The target is uridine kinase from Actinomycetes.

Target sequence: MVHVDDFYRDMPHERRWALSPEEGLQQYFDWQRLRREALEPLKSGQPAHYRPYSWLPTGGLAPRSIALAARPVIIVEGVYAARPEVKDLIDLAVLVETPRAERFRRLTARGHGNQHWWSRWDAAETLYFTRVRPTDTFDLVVPGH

Starting minibinder sequence: QLRIRNKKRRKSIIKTLKEIIKELTEEGFSAEEIIEALIEYAKKQPSDETPQLAIDYRDYYFR

Predicted complex (target, then binder):
């Protein structure tokens, strides 16, 4: 399985936090690297080799690469997995959608520490699902929890 | 003939993936349980002509 979180963009945190919603939609994830290093080789039956994002407080890519063998079915999962920039490589697009009231309830339960960051992240997702990938354009929608 | 067989197999795999998702959704399984079932199905398929399934999220989590 290919995790989109492994392709979080390697950039300074301060720059990332200053991105507009439009910029965040394009730059939070390195979809060029996801495309080149995972989706294209795997679709052609070739192994993928890529350095995952480390998620360390210092950021950066992990020092070691993942080697992922081609499988009969490749699952790409994560936020923005069905973005238009990789759509030519996707055979089936599924959305896991948590109901709006539940999303809001869970966000408020996490506390208030990153409200500015949360608001920018949420604005980028709203832009995605209203302008770029409307929910009715997915092949299937599955309720999230 | 091999290319034709592989093309039919890819179409059949995509159809089966849709059926698994729809059936398990109707039975009330969670998204995590459905993804696990898709992974188990994928492991059993022959490895040529690899269909790609994207699972996108609209949830409460942010980075």
């Amino acid at each position: 399985m290919v995790h989109v979180d492994d392709f979080y963009r390697d950039m300074p945190h301060e720059r990332r936090w200053a991105l507009s919603p439009e910029e965040g939609l394009q730059q939070y994830f390195d979809w060029q690297r996801l495309r080149r290093e995972a989706l294209e080789p795997l679709k052609s039956g070739q192994p993928a080799h890529y350095r995952p994002y480390s998620w360390l407080p210092t950021g950066g890519l992990a020092p070691r690469s993942i080697a992922l063998a081609a499988r009969p079915v490749i699952i790409v999962e994560g936020v923005y997995a069905a973005r238009p920039e990789v759509k030519d490589l996707i055979d089936l697009a599924v959305l896991v959608e948590t109901p709006r009231a539940e999303r809001f309830r869970r966000l408020t339960a996490r506390g208030h520490g990153n409200q500015h960051w949360w608001s920018r992240w949420d604005a980028a997702e709203t832009l995605y699902f209203t302008r770029v990938r409307p929910t009715d354009t997915f092949d299937l929608v599955v309720p999230g929890h | 003939q091999l290319r034709i067989r592989n093309k039919k197999r890819r179409k059949s795999i995509i159809k089966t993936l849709k059926e698994i998702i729809k059936e398990l959704t109707e039975e009330g399984f969670s998204a995590e349980e459905i993804i696990e079932a898709l992974i188990e199905y994928a492991k059993k398929q022959p490895s040529d002509e690899t269909p790609q399934l994207a699972i996108d999220y609209r949830d409460y989590y942010f980075r």

All structures and binding effects described here come from computational prediction, and none is an experimental finding.

## Leu53 in the strand

The L53V substitution is predicted to be tolerated, so the starting design remains the template, the best design so far. Binder Leu53 lies in a strand that forms backbone hydrogen bonds with target Ile74 and Val76. Valine, well suited to strands, keeps these bonds and the contact with target Leu92. It no longer reaches target Val94, apparently at little cost.

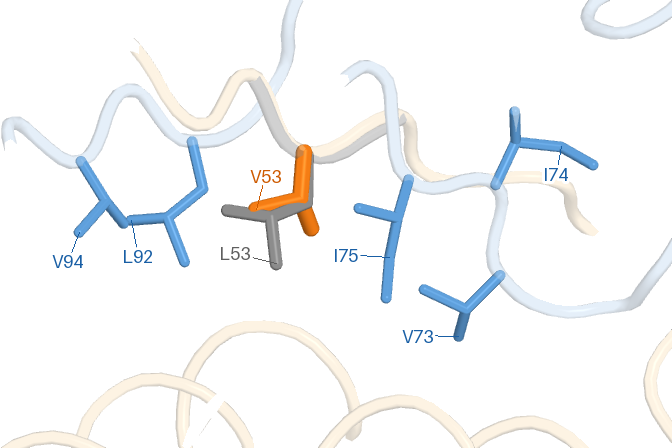
L53V near target Ile74, Leu92 and Val94, with the old side chain in gray, the new one in orange and target residues in blue. Each close-up shows one of several predicted models, with close polar atoms joined by dashes; some don't hold up in repeat predictions, and the text doesn't count them.

## Ala31 and Tyr61

Together, A31G and Y61F are predicted to be damaging, and neither is kept. In the binder's second helix, Ala31 rests against target Val96; glycine gives up that contact and makes a backbone hydrogen bond to target Pro143. In the binder's tail, Phe61 engages target Arg110 and Trp121, which tyrosine only grazed. The binder's first helix also loses its lysine contacts with target Leu140. Weaker helix packing is a plausible cause, though the substitutions are not separated.

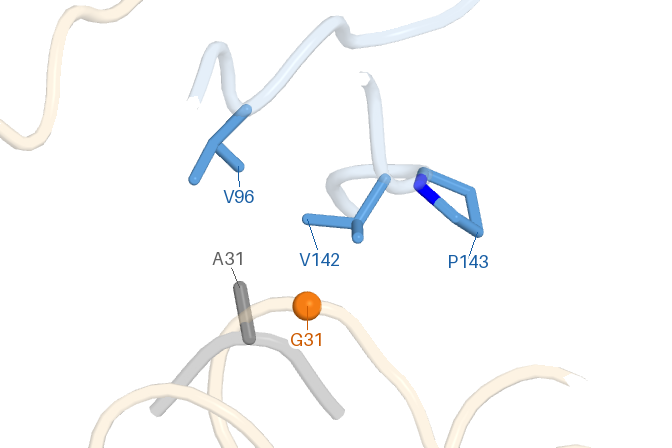
A31G with target Val96, Val142 and Pro143.

## Ile39, Ile55 and Asp56

The mutant carrying I39D, I55E and D56V is predicted to be severely damaging and is discarded. In the template, binder Asp56 hydrogen-bonds to the backbone of target Tyr80, Ala81 and Ala82 and to Tyr128, which a valine side chain cannot do. The pose shifts: binder Val56 now pairs with target Ile74 and Val76, and Glu55, replacing an isoleucine that lay against target Ile75, sits unfavorably near target Asp91. Binder Asp39 still touches target Met1. The strand seems to have lost the side chains that hold it in register.

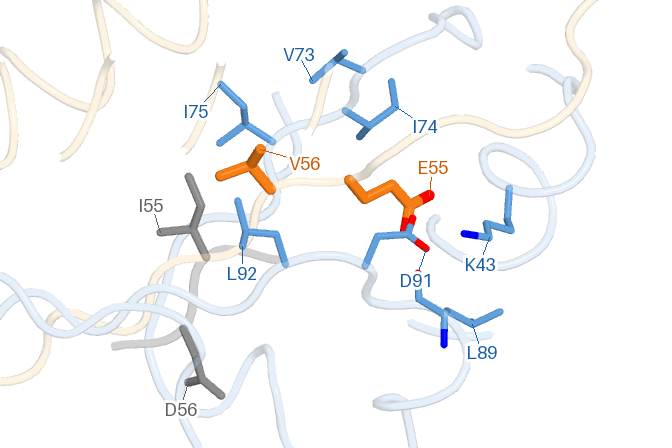
D56V and I55E near target Ile74, Asp91 and Leu92, with the old binder laid onto the new pose.

## Two lysines and Asp56

Combining K18R, K22R and D56E is also predicted to be strongly damaging, leaving the template unchanged. Both binder lysines, in the first helix, lie against target Leu140, and Lys18 also meets target Leu92. Binder Arg18 trades this packing for a salt bridge to target Asp139, while Arg22 finds no stable partner. Binder Glu56 retains most of the aspartate's hydrogen bonds but loses the one to the target's Tyr80 backbone. Either the lost packing or the longer acid could be responsible.

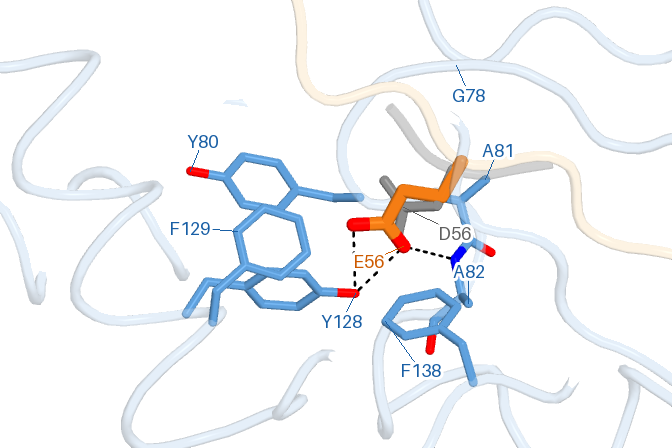
D56E among target Tyr80, Ala81, Ala82 and Tyr128.

## Tyr57 at the strand's end

On its own, Y57E is predicted to be damaging and is not adopted. Binder Tyr57 hydrogen-bonds to target Glu77 and lies against Glu77, Gly78 and Val96. Glutamate gains a bond to the target's Val79 backbone, but leaves Val96 and places its negative charge beside Glu77. Repulsion and the loss of the ring's packing probably outweigh the new bond.

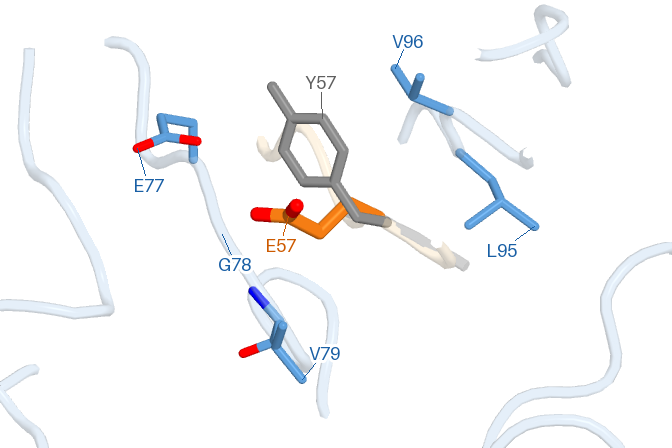
Y57E beside target Glu77, Gly78, Val79 and Val96.

## Gln52 at the strand's start

Q52I is predicted to be damaging, so glutamine stays. The amide of binder Gln52 hydrogen-bonds to the backbone of target Leu39. Isoleucine replaces this bond with nonpolar contacts to target Leu39 and Ile90, while preserving backbone pairing with target Asp91 and Leu92. In this template, the added packing apparently does not repay the lost bond.

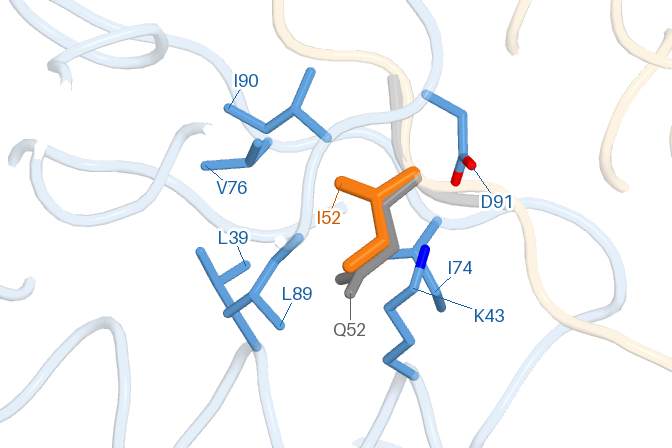
Q52I with target Leu39, Lys43, Ile74 and Ile90.

## Ala31 in the second helix

The single substitution A31V is predicted to be advantageous, and this mutant becomes the template. Binder Val31 meets target Val96 as alanine did, but offers more nonpolar surface. In the binder's first helix, Leu17 now reaches target Val73 and Thr25 reaches target Val142. The larger side chain may seat the helices better, enough to offset some contacts lost in the tail.

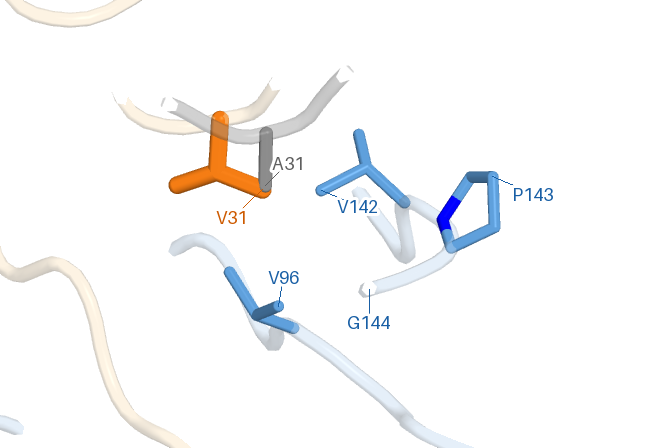
A31V near target Val96, Val142 and Pro143.

## Ala54, Asp56 and Tyr61

A54V, D56Y and Y61Q in combination are predicted to be highly damaging, and all are dropped. Binder Val54 keeps alanine's contacts with target Ala81, Ala82 and Ile90. Binder Tyr56 gains a hydrogen bond to target Glu125 but forfeits the aspartate's bonds to the target's Tyr80–Ala82 backbone and Tyr128. Binder Gln61 loses the bond to target Asp5 and the contacts with target Trp118 and Trp121 that tyrosine makes in this template. The losses at positions 56 and 61 are the likelier causes.

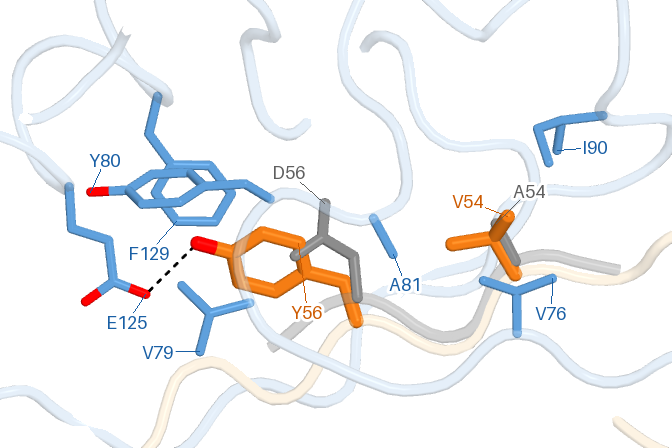
D56Y and A54V with target Tyr80, Ala81, Ile90 and Glu125.

## Gln52 and Asp59

Paired with D59G, Q52I is predicted to be tolerated, and the template stays as it is. Binder Ile52 again exchanges a hydrogen bond for packing against target Leu39 and Ile90. In the tail, binder Asp59 forms a salt bridge with target Arg103 but lies near the like charges of target Asp122 and Glu125; glycine removes both attraction and repulsion and adds a backbone bond to target Arg106. The cost of Ile52 thus seems to depend on its context.

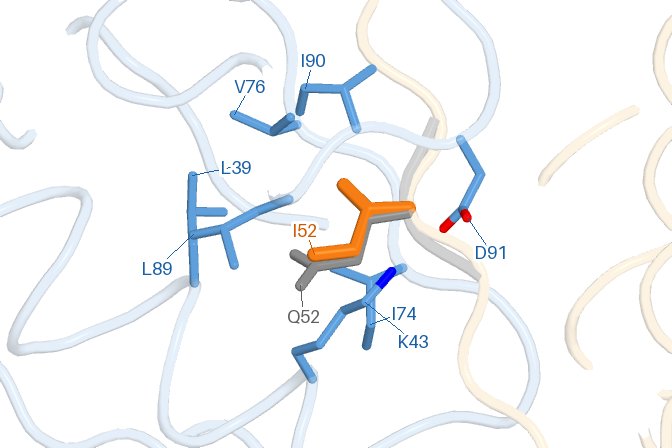
Q52I among target Leu39, Ile74, Leu89 and Ile90.

## Ile13 and Thr50

The pair I13M and T50Y is predicted to be advantageous, and both enter the template. In the binder's first helix, Ile13 only brushes target Val73, whereas methionine reaches target Pro72. In the loop before the strand, binder Tyr50 gives up threonine's hydrogen bond to the target's Arg71 backbone and spreads its ring across target Lys43, Gly45, Ala70 and Arg71. Both substitutions appear to improve surface coverage, and neither can be credited alone.

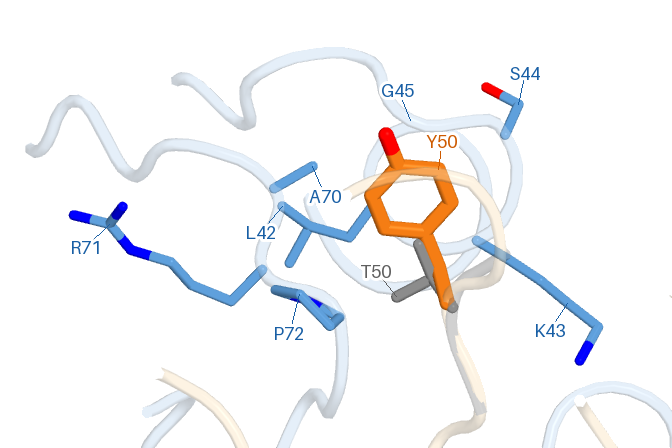
T50Y with target Lys43, Gly45, Ala70 and Arg71.

## Phe62 in the tail

F62R is predicted to be tolerated, without displacing the template. Binder Phe62 nestles against target Leu107, Arg110 and Trp118. Arginine instead forms a salt bridge with target Asp5 and touches target Val79, and binder Asp59 switches its salt bridge from target Arg103 to Arg106. The tail seems able to adopt alternative arrangements of similar value.

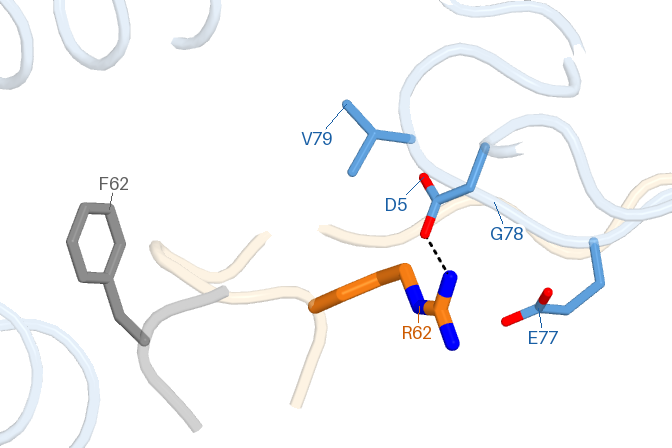
F62R near target Asp5 and Val79, with the old binder laid onto the new pose.

## Gln45, Asp56 and Phe62

A mutant with Q45T, D56E and F62R is predicted to be damaging and is set aside. In the binder's loop, Thr45 scarcely reaches target Pro72, against which glutamine rests. Binder Arg62 has no lasting contact this time, and Glu56 again lacks the hydrogen bond to the target's Tyr80 backbone. Because F62R alone is tolerated, suspicion falls on the other substitutions, especially D56E, which appears in an earlier damaging mutant.

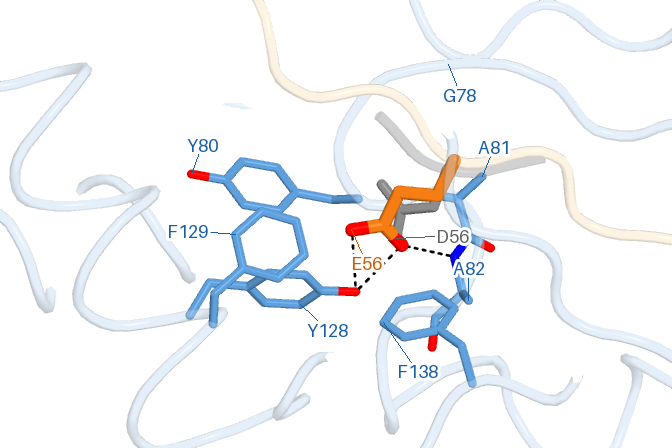
D56E with target Tyr80, Ala81, Ala82 and Phe138.

## Leu17, Tyr57 and Phe62

Introducing L17K, Y57Q and F62L is predicted to be severely damaging, and none is retained. Binder Lys17 abandons leucine's contact with target Val73 for a salt bridge to target Asp139, and neighboring residues of the first helix lose their contacts with target Pro72, Asp91 and Leu92. Binder Gln57 still hydrogen-bonds to target Glu77 but, like glutamate before it, misses target Val96. Binder Leu62 keeps target Trp118 and moves from Leu107 to Trp121. Lost nonpolar packing is a likely explanation, though its share at each position is unresolved.

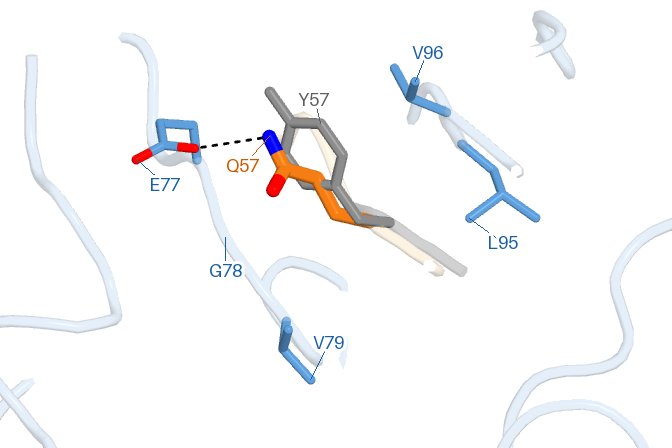
Y57Q beside target Glu77, Gly78 and Val96.

## Gln52, Leu53 and Arg58

Taken together, Q52I, L53V and R58T are predicted to be advantageous, and all three join the template. Binder Ile52 loses its predecessor's side-chain hydrogen bond but extends to target Leu89 and Ile90, while Val53 preserves the strand pairing. Just past the strand, binder Arg58 forms a salt bridge with target Glu97 yet sits close to the like charge of target Arg103. Threonine sheds both interactions and hydrogen-bonds with target Thr98. R58T may contribute, since neither partner helps alone in the starting design, but the gain can be assigned only to the combination.

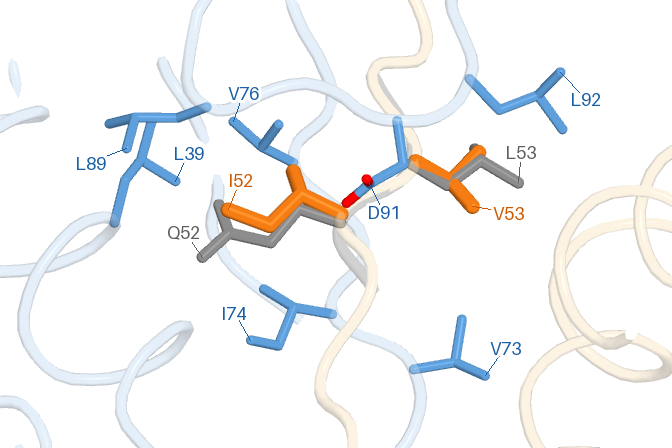
Q52I and L53V with target Leu39, Ile74, Leu89 and Leu92.

## Tyr60 in the tail

The Y60R substitution is predicted to be tolerated and is not carried forward. In this template, binder Tyr60 hydrogen-bonds to target Glu77 and lies against target Gly78 and Val79. Arginine turns the hydrogen bond into a salt bridge and keeps the Val79 contact. Either side chain appears to be an adequate partner for this acid.

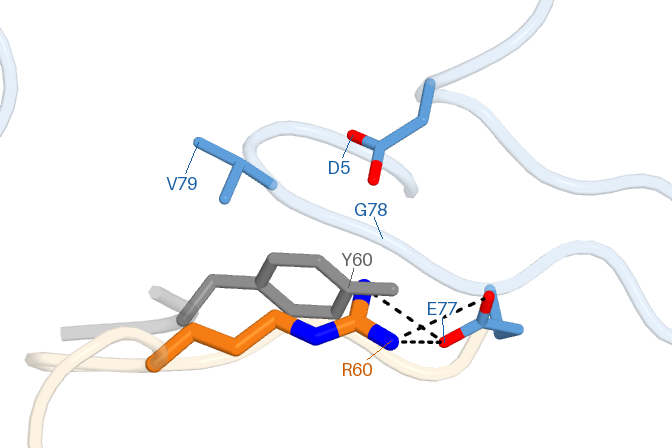
Y60R near target Glu77, Gly78 and Val79.

## The hydroxyl of Tyr50

Y50F, too, is predicted to be tolerated, and tyrosine remains in the template. Binder Phe50 covers the same target residues: Lys43, Gly45, Ala70, Arg71 and Pro72. Removing only the hydroxyl makes no clear difference, which suggests that the ring does the work.

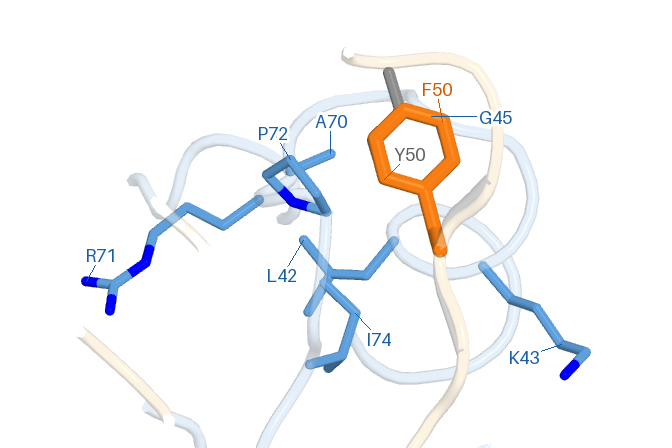
Y50F with target Lys43, Gly45, Ala70, Arg71 and Pro72.

## The ring of Tyr50

At the same position, Y50E is predicted to be damaging and is rejected. Binder Glu50 hydrogen-bonds to the backbone of target Gly45 and still touches target Pro72, but loses the broad contact with target Lys43, Ala70 and Arg71. Despite those basic residues, no salt bridge forms. The patch seems to reward a flat aromatic surface more than a negative charge.

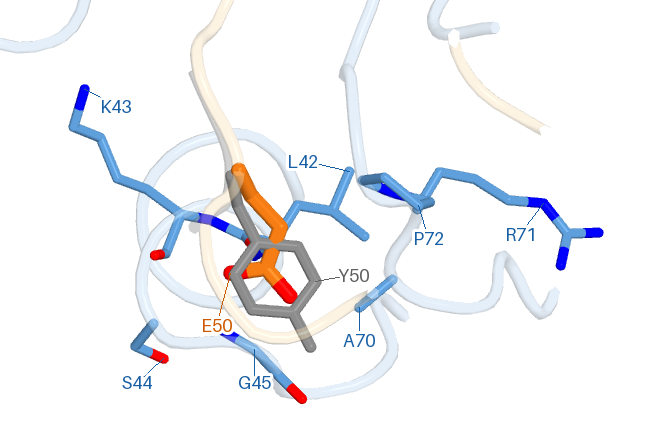
Y50E near target Lys43, Gly45, Arg71 and Pro72.

## Ala54 in the strand

A54M is predicted to be tolerated, so the template keeps alanine. Binder Met54 maintains the backbone bonds to target Leu92 and Val94 and reaches target Leu39 and Val76. It loses contact with target Ala82, however, and binder Ile52 parts from target Ile90. The flexible side chain appears to redistribute packing without a net gain.

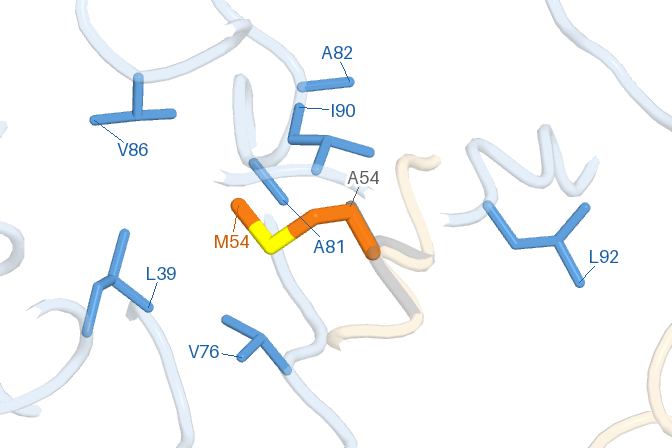
A54M among target Leu39, Val76, Ala81 and Ile90.

## What the target asks of a binder

The best design carries I13M, A31V, T50Y, Q52I, L53V and R58T. It is predicted to bind far better than the starting design, with a confidently modelled interface.

Final sequence: QLRIRNKKRRKSMIKTLKEIIKELTEEGFSVEEIIEALIEYAKKQPSDEYPIVAIDYTDYYFR

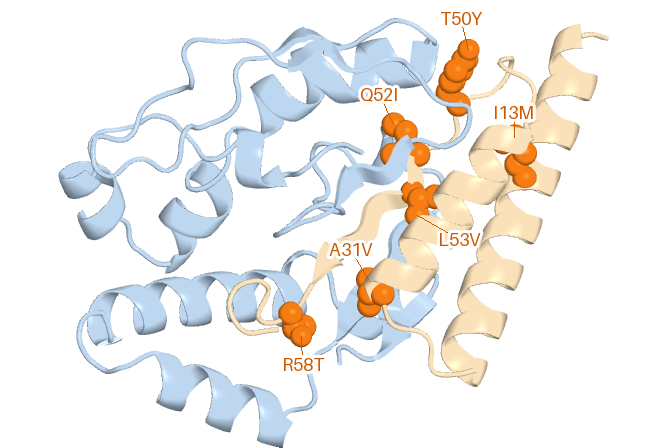
The final complex, with the target in pale blue, the binder in pale orange and side chains that differ from the start as orange spheres.

The predictions favor a binder whose strand, residues 52 to 57, pairs with target Ile74–Gly78 on one side and target Asp91–Val96 on the other. Within it, they favor aspartate at 56, bonded to the target's Tyr80–Ala82 backbone; every mutant replacing it fares worse, although each carries other substitutions. Position 57 is best served by tyrosine, which reaches both target Glu77 and Val96. Positions 53 to 55 suit nonpolar side chains, with leucine or valine at 53 and alanine or methionine at 54. Ile52 is favored only in combination, here with Val53 and Thr58.

Around the strand, the predictions favor an aromatic ring at binder position 50, valine at 31 against target Val96, and continued packing of the first helix against target Pro72, Val73 and Leu140. The tail is more permissive, accepting arginine at 60 or 62. The changes to avoid are glutamate at 50 or 57 and, on the evidence of combined substitutions, replacing Asp56 or trading nonpolar packing for charge at 17, 18 or 55.